Side-chain requirements of a minibinder against LpoB

The target is penicillin-binding protein activator LpoB from Ferrovum, or possibly one domain of it: MKPNRTIAWALTAATVGLAACSTLDVGQPPALDKNASWALLPMANYTETPDAGDRVASITESILHQKGGMDLKRYPIKDEKDTFILGNNAKLQQAAMDWASQNRIQYALTGSVQEWRYKTGVDGEPAVSVTFNLVDMTTGKTVWSATGSRTGWSRSSVGSVGQTLIDQLLIPIEYPR

The starting binder is: GEVHMKVKLTQDDDGNFTLSLDIIDADGDFVEVNYFLDATDDDDATIAIAERAAARVAEAEQQ

Modelled complex:
């Protein structure tokens, strides 16, 4: 709920005096601090392509490193024991969120892959669809989300089309100076 | 090819913004992107961020 309680308080304060307090910090949108502790969490795979989540995570990690030298941690998928969890998106997500909390991560980027394939037919057009959610670990709230899809009719691979889509989706994370 | 992009910025009843981009890129590929921006105390700042993001996507597609 976003009622105008702030406006009601501001009207009350306005009768007292405006000189020093008329400059409430103008409420700059939450700036994503690239020096904060970031984590990339596993991508839930909702496709028929067995490694699509891992492919998206790898591409995302590369793009995030290019954006600004943040200290980026990845949820460690450690060994064969953890492959059991990989087959259960809900358990994997919970384990990753617990890990992020234990490691004092400030911003956790997570998401899911809805499509990562070549379409049926002779032309085999690449088709991808990805969703990202950025979680502020202090509040547990998603503070940013993006979703998109890209269907090429070009000679490009699923990987190339996917990389372009992921780059587009992550544009808002790169704050200009 | 010429890039075509349709931009739509909407605000829901809770004050949250959605920036929607429908793109036909230079290769003719269809791209749909939605960014979700939480409400703040400063709608004008959030709108400026959304407009800058759309401009950056447009610049990237013009390469």
């Amino acid at each position: 709920m976003k009622p105008n309680r702030t406006i009601a308080w501001a009207l009350t304060a306005a009768t007292v005096g405006l000189a020093a307090c008329s400059t409430l910090d103008v409420g700059q949108p939450p700036a994503l601090d690239k020096n904060a502790s970031w984590a990339l969490l596993p991508m839930a795979n909702y496709t028929e392509t067995p490694d699509a989540g891992d492919r998206v995570a790898s591409i995302t990690e590369s793009i995030l490193h290019q954006k600004g030298g943040m200290d980026l941690k990845r949820y460690p998928i450690k060994d064969e024991k953890d492959t059991f969890i990989l087959g259960n998106n809900a358990k994997l997500q919970q384990a990753a969120m617990d890990w992020a909390s234990q490691n004092r991560i400030q911003y956790a980027l997570t998401g899911s892959v809805q499509e990562w394939r070549y379409k049926t037919g002779v032309d085999g057009e690449p088709a991808v669809s990805v969703t990202f959610n950025l979680v502020d670990m202090t509040t547990g709230k998603t503070v940013w989300s993006a979703t998109g899809s890209r269907t090429g009719w070009s000679r490009s691979s699923v990987g190339s089309v996917g990389q372009t889509l992921i780059d587009q989706l992550l544009i808002p994370i790169e704050y200009p100076r | 090819g010429e890039v075509h992009m349709k931009v739509k910025l909407t605000q829901d009843d809770d004050g949250n913004f959605t920036l929607s981009l429908d793109i036909i890129d230079a290769d003719g590929d269809f791209v749909e992107v939605n960014y979700f921006l939480d409400a703040t105390d400063d709608d004008d700042a959030t709108i400026a961020i959304a407009e800058r993001a759309a401009a950056r996507v447009a610049e990237a597609e013009q390469q």

All structures and binding effects described here are computed, and none is measured.

With arginine 56 mutated to leucine, the binder is predicted to grip the target worse. This helix arginine lies against the target's Ile171 and forms a salt bridge with its Glu174. Leucine cannot pair charges, which may explain the loss, although the variant cannot be placed reliably on the target. The starting design is kept.

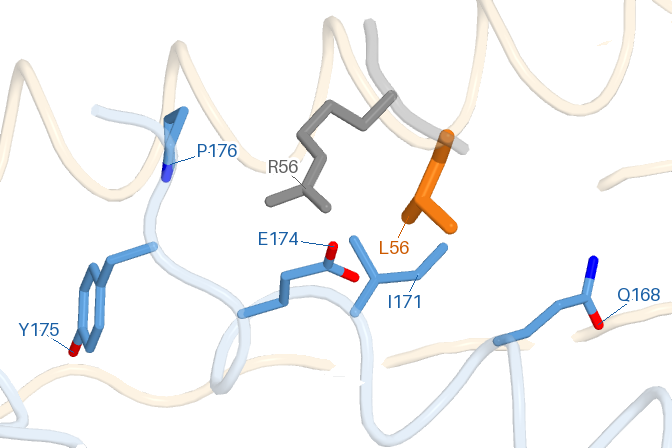
Arginine 56 to leucine, overlaid on the earlier pose near target Ile171 and Glu174, with the old side chain gray, the new one orange and target residues blue. Here and below, any dashes link polar atoms that lie close in one sampled model; only those that persist from model to model count as bonds in the text.

Our model suggests that mutating phenylalanine 30 to isoleucine, valine 33 to leucine and glutamate 51 to tyrosine greatly enhances recognition of the target. On the binder's third strand, Leu33 reaches target Gln168 as well as the Leu169 that valine already meets. Position 30 keeps its backbone hydrogen bond to target Thr151, and helix position 51 has no lasting contact in either form. Fuller packing by leucine is a plausible cause, but the three effects cannot be separated. All are carried forward.

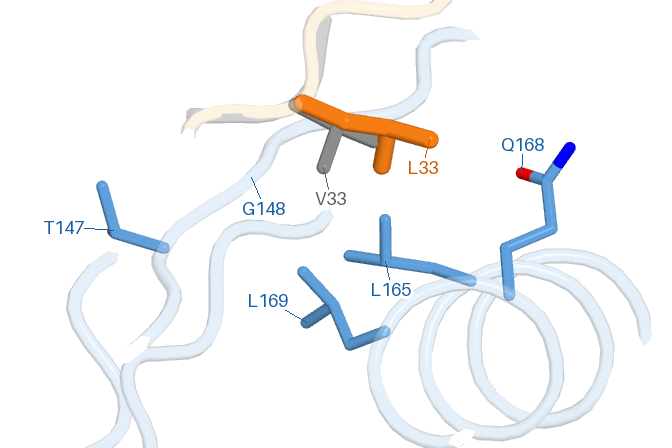
Valine 33 to leucine in the new pose, near target Leu165, Gln168 and Leu169.

After mutation of aspartate 13 to glutamate and isoleucine 30 to leucine, the modelled interface is plausibly less stable. Loop position 13 loses faint contact with target Lys2 and Asn4, while position 30 still bonds to target Thr151. These contacts explain little, though β-branched isoleucine may suit a strand better than leucine. Neither mutation is kept.

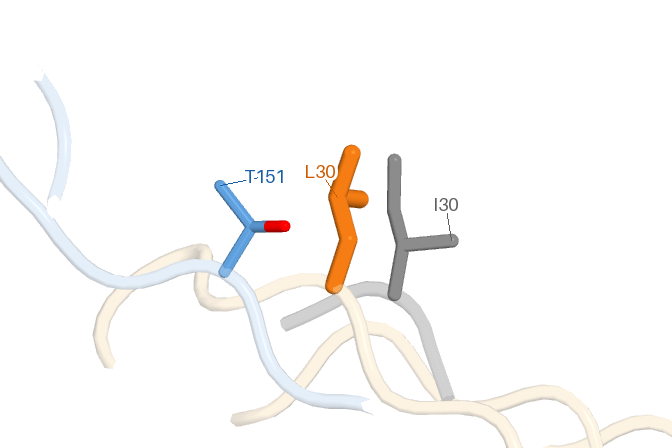
Isoleucine 30 to leucine, beside target Thr151.

Mutating aspartate 13 to tryptophan and glycine 15 to glutamate leaves predicted affinity far below that of the best design so far. The tryptophan trades aspartate's faint contacts for packing against target Gly17, Ala19 and Trp153, while position 15, on the second strand, remains unengaged. The binder docks differently, so the new contacts may come at the expense of a better arrangement. Both mutations are dropped.

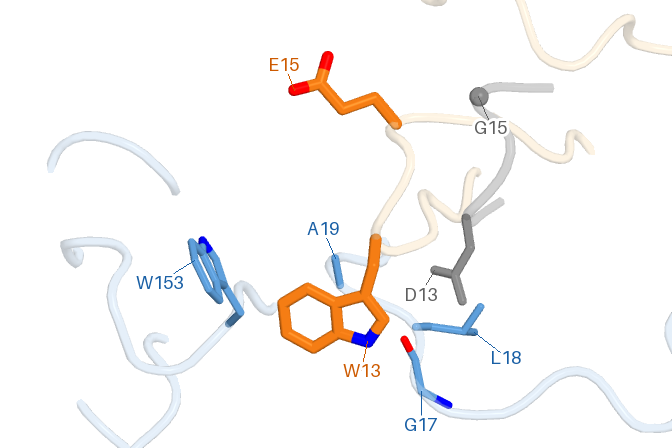
Aspartate 13 to tryptophan and glycine 15 to glutamate in the new pose, with target Gly17, Ala19 and Trp153.

Changing tyrosine 35 to serine is expected to make binding much weaker. From the third strand, the tyrosine rests against target Ala146, Leu169 and Pro172 and hydrogen-bonds to the backbone of Gln168. Serine holds none of these contacts, and the binder adopts another pose. Its side chain is probably too small and polar for this hydrophobic patch, and tyrosine stays.

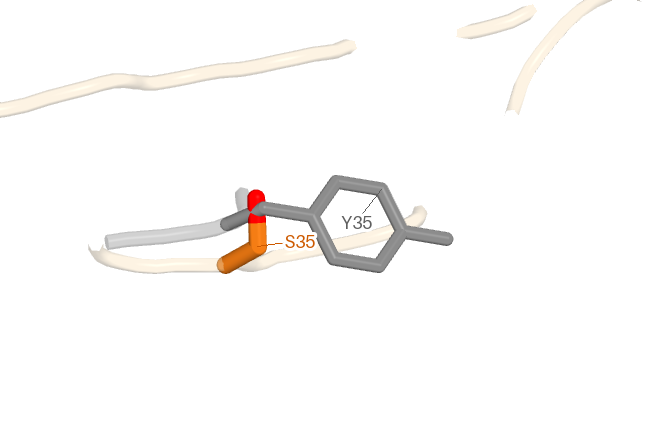
Tyrosine 35 to serine in the new pose, with no target residue near enough to draw.

For threonine 10 to tyrosine, valine 31 to tyrosine and alanine 55 to tryptophan, the prediction is, in a word, worse. In an altered pose, first-strand Tyr10 meets target Cys21 and helix Trp55 covers target Val26 to Gln28, whereas the original residues only graze the target. Binder position 31, however, loses its packing against target Arg150. The added bulk may disturb the third strand's fit, and the set is discarded.

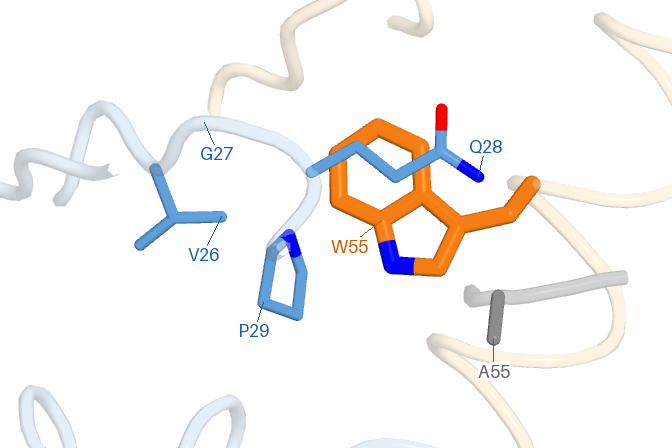
Alanine 55 to tryptophan in the new pose, near target Val26, Gly27 and Gln28.

With leucine 9 mutated to isoleucine, aspartate 29 to histidine and aspartate 38 to valine, the binder is predicted to grip far worse. It docks differently, with first-strand Ile9 engaging target Ser22 and Gln168 and loop position 38 losing slight contact with target Thr142. Position 29 gives up its salt bridge to target Arg150 and meets Pro3 there instead. The lost charge pair is a likely, though unisolated, contributor. None of the three is retained.

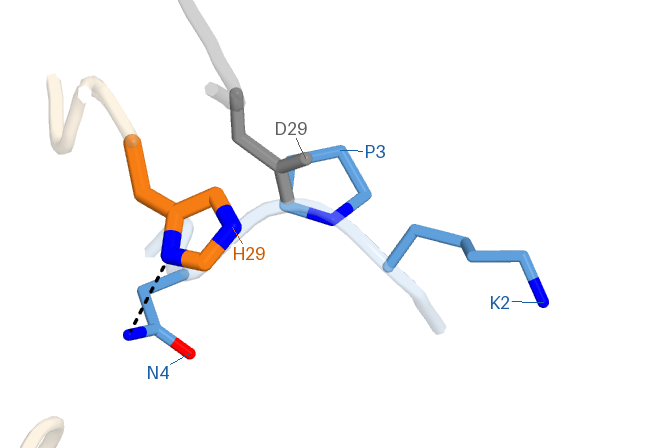
Aspartate 29 to histidine in the new pose, near target Lys2, Pro3 and Asn4.

The model suggests that glutamine 11 to tryptophan hinders recognition. Both side chains, on the first strand, only skim the target's N-terminal segment, but the binder shifts and its Phe36 loses contact with target Ala146. The cost may therefore be indirect, and glutamine is kept.

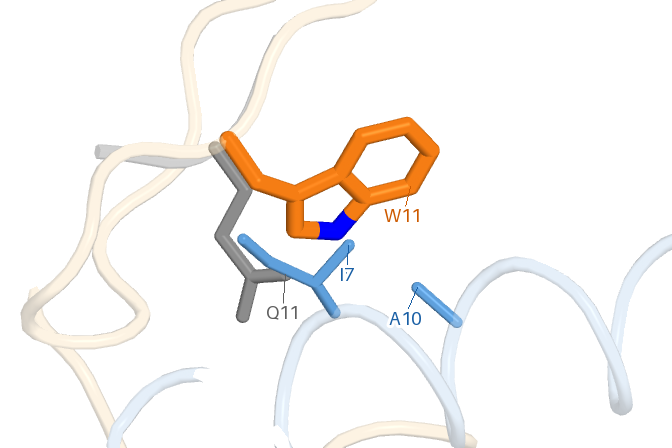
Glutamine 11 to tryptophan in the new pose, near target Ile7 and Ala10.

After valine 7 to phenylalanine and arginine 56 to methionine, the computed interface is plausibly far less stable. Beforehand, first-strand Val7 pairs its backbone with target Leu11, and binder Arg56 touches target Ile171 and bonds to its backbone, despite lying near the target's like-charged Lys67. The variant yields no dependable pose and is set aside. The result resembles that for leucine at 56, although the phenylalanine may also contribute.

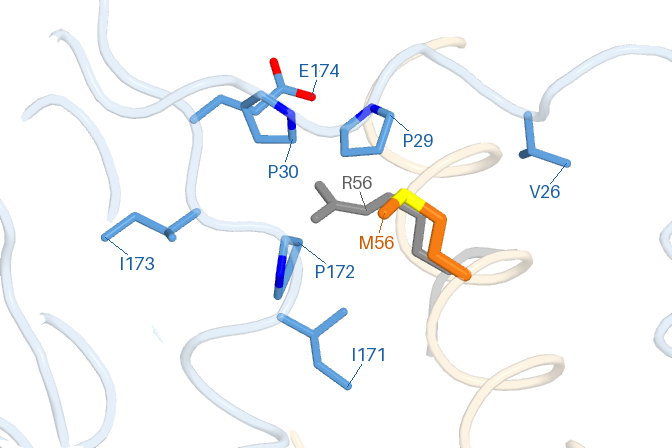
Arginine 56 to methionine, overlaid on the earlier pose near target Ile171, Pro172 and Glu174.

For tyrosine 35 to leucine, predicted affinity is greatly diminished. Leucine still meets target Ala146 and Pro172 but loses Leu169 and the hydrogen bond to Gln168, and the binder's Phe36 and Arg56 also lose contacts. Together with the serine result, this suggests that neither hydrophobicity nor a hydroxyl suffices alone. Tyrosine, which offers both with a longer reach, remains.

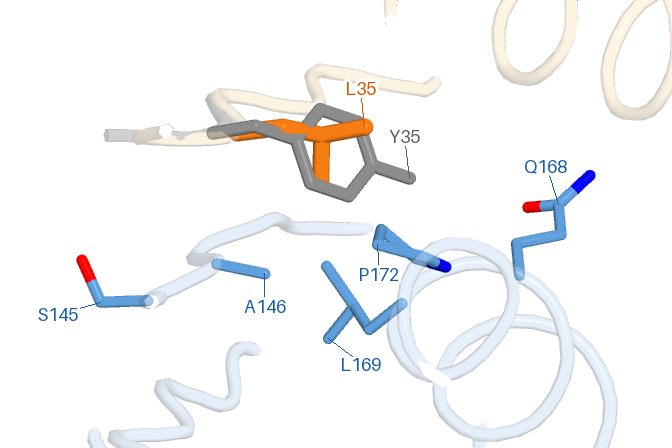
Tyrosine 35 to leucine, among target Ala146, Gln168, Leu169 and Pro172.

Mutating isoleucine 49 to tryptophan is expected to make binding tighter. In the best design so far, this helix isoleucine has no persistent contact, whereas tryptophan reaches target Pro29, Ile171 and Pro172. Aromatic rings stack well against prolines, and this gain apparently outweighs contacts lost at binder Phe36, Arg56 and Val57. Trp49 is carried forward.

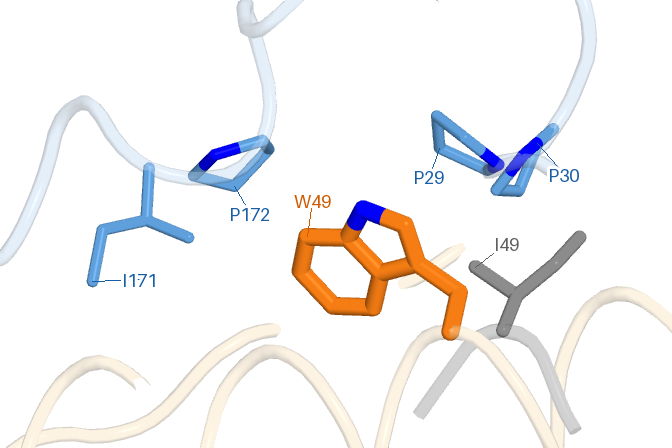
Isoleucine 49 to tryptophan, near target Pro29, Pro30, Ile171 and Pro172.

For lysine 8 to leucine with valine 57 to tyrosine, the prediction is, in short, much worse. First-strand position 8 loses a glancing contact with target Ile7. On the helix, Tyr57 presses against target Gln168 and Ile171, which valine only brushes, and bonds to the former's backbone. Binder Tyr35 also gains contacts, but Asp29 and Trp49 part from target Thr151 and Ile171, respectively. This exchange does not readily explain so large a decline. Both mutations are dropped.

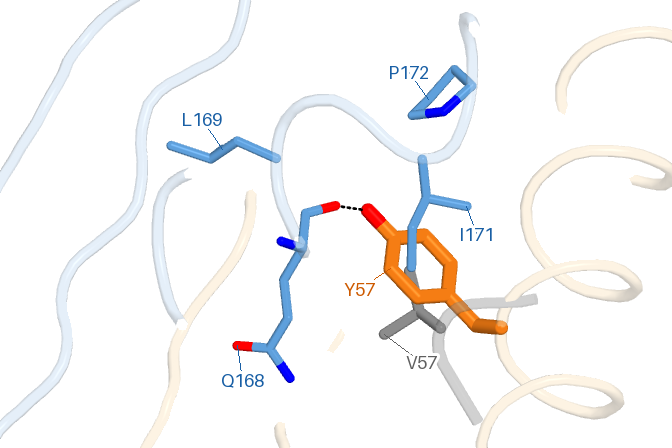
Valine 57 to tyrosine, near target Gln168 and Ile171.

With lysine 6 mutated to glutamine, the binder's predicted grip is about the same. On the first strand, lysine grazes target Leu11 and glutamine grazes target Thr12, so neither seems to contribute much. Lysine stays.

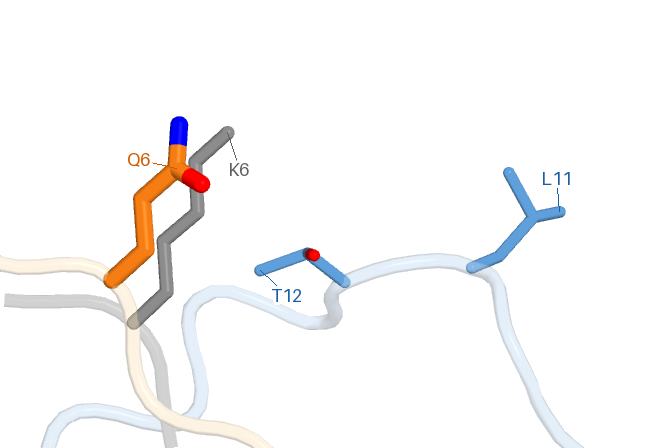
Lysine 6 to glutamine, beside target Leu11 and Thr12.

Our model suggests that tryptophan 49 to phenylalanine hinders recognition. The smaller ring keeps target Pro29 but loses Ile171 and Pro172 as the pose shifts, although binder Arg56 and Val57 regain contacts with target Ile171. Since isoleucine also falls short here, the breadth of the indole ring probably matters, and tryptophan is retained.

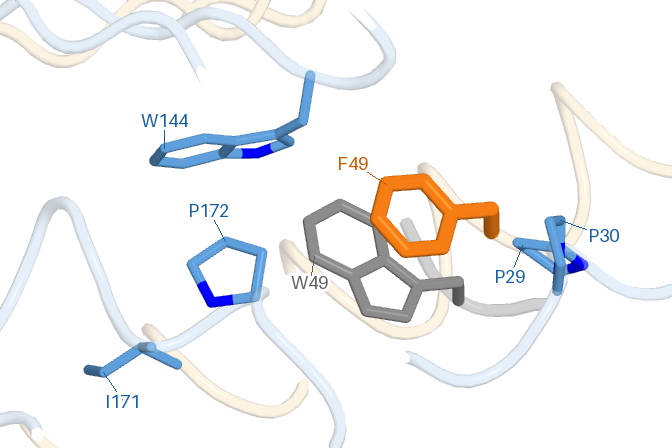
Tryptophan 49 to phenylalanine, near target Pro29, Ile171 and Pro172.

After aspartate 38 to proline and alanine 53 to isoleucine, the modelled interface is plausibly more stable. In the loop, proline forfeits a backbone hydrogen bond to target Val143 but lies against both that residue and Thr142. On the helix, isoleucine covers target Ile171 and Pro172, where alanine scarcely reaches the former. As the binder shifts, its Arg52 pairs with target Glu174, its Trp49 exchanges target Ile171 for Trp144, and its Phe36 leaves target Thr147. Better nonpolar packing at either site could account for the gain, and both mutations are carried forward.

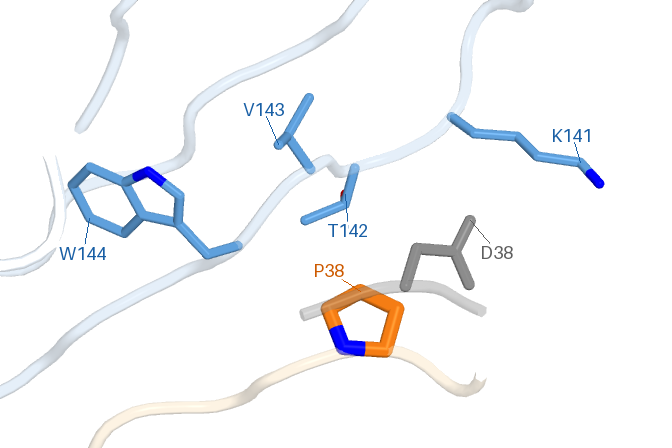
Aspartate 38 to proline, beside target Thr142, Val143 and Trp144.

For isoleucine 30 to glutamate with glutamate 61 to tyrosine, predicted affinity stays about level with the best design so far. Position 30 again keeps its backbone bond to target Thr151. On the helix, Tyr61 replaces a salt bridge to target Arg150 with a hydrogen bond and still bonds to target Gln168. The pose shifts, moving binder Trp49 from target Pro29 and Pro172 to Tyr175 and Arg177 and breaking the salt bridge of binder Arg52. Gains and losses may cancel, and the pair is not adopted.

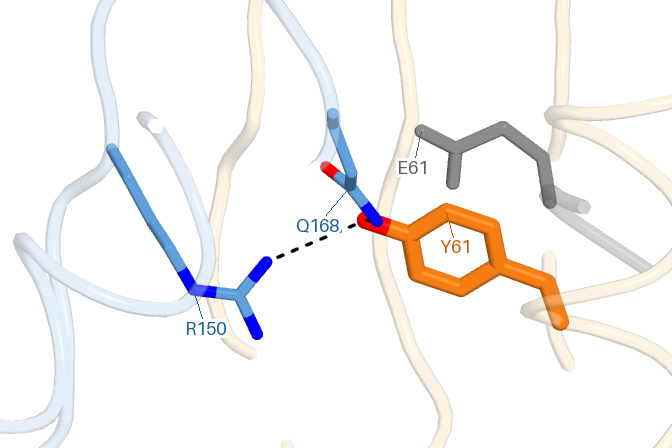
Glutamate 61 to tyrosine, near target Arg150 and Gln168.

The best design overall carries Ile30, Leu33, Pro38, Trp49, Tyr51 and Ile53. It has a confidently modelled interface and is predicted to bind far better than the start. Its sequence is: GEVHMKVKLTQDDDGNFTLSLDIIDADGDIVELNYFLPATDDDDATIAWAYRIAARVAEAEQQ

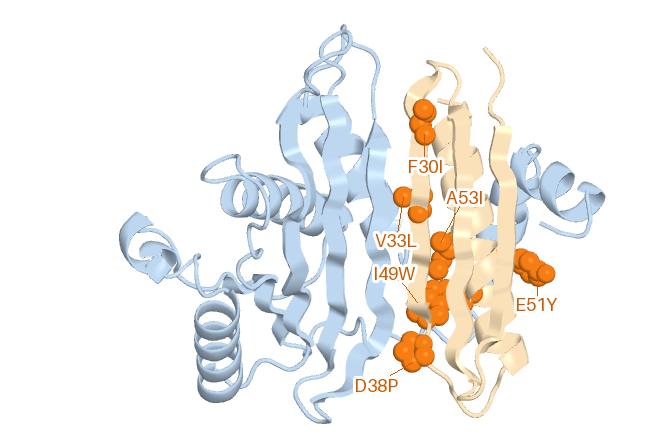
The final complex, with the target pale blue, the binder pale orange and side chains that differ from the start as orange spheres.

The predictions favor a binder whose third strand pairs, through the backbones of positions 30, 32, 34 and 36, with target Thr151, Ser149, Thr147 and Ser145. The clearest side-chain preferences are tyrosine at 35, spanning target Ala146, Leu169 and Pro172 while bonding to Gln168, and tryptophan at 49, against the target's prolines and Trp144. Moderately sized nonpolar residues at 33, 38 and 53 extend this packing, though each is supported only in combination. Complementary charges complete the modelled interface, with binder Asp25, Asp29 and Glu61 around target Arg150, and binder Arg52 and Arg56 at target Glu174. The predictions disfavor smaller residues at 35 or 49 and loss of the arginine at 56. With less certainty, they also argue against removing the acid at 29 or adding bulky aromatics at 11, 13, 31, 55 or 57, even where these make new contacts.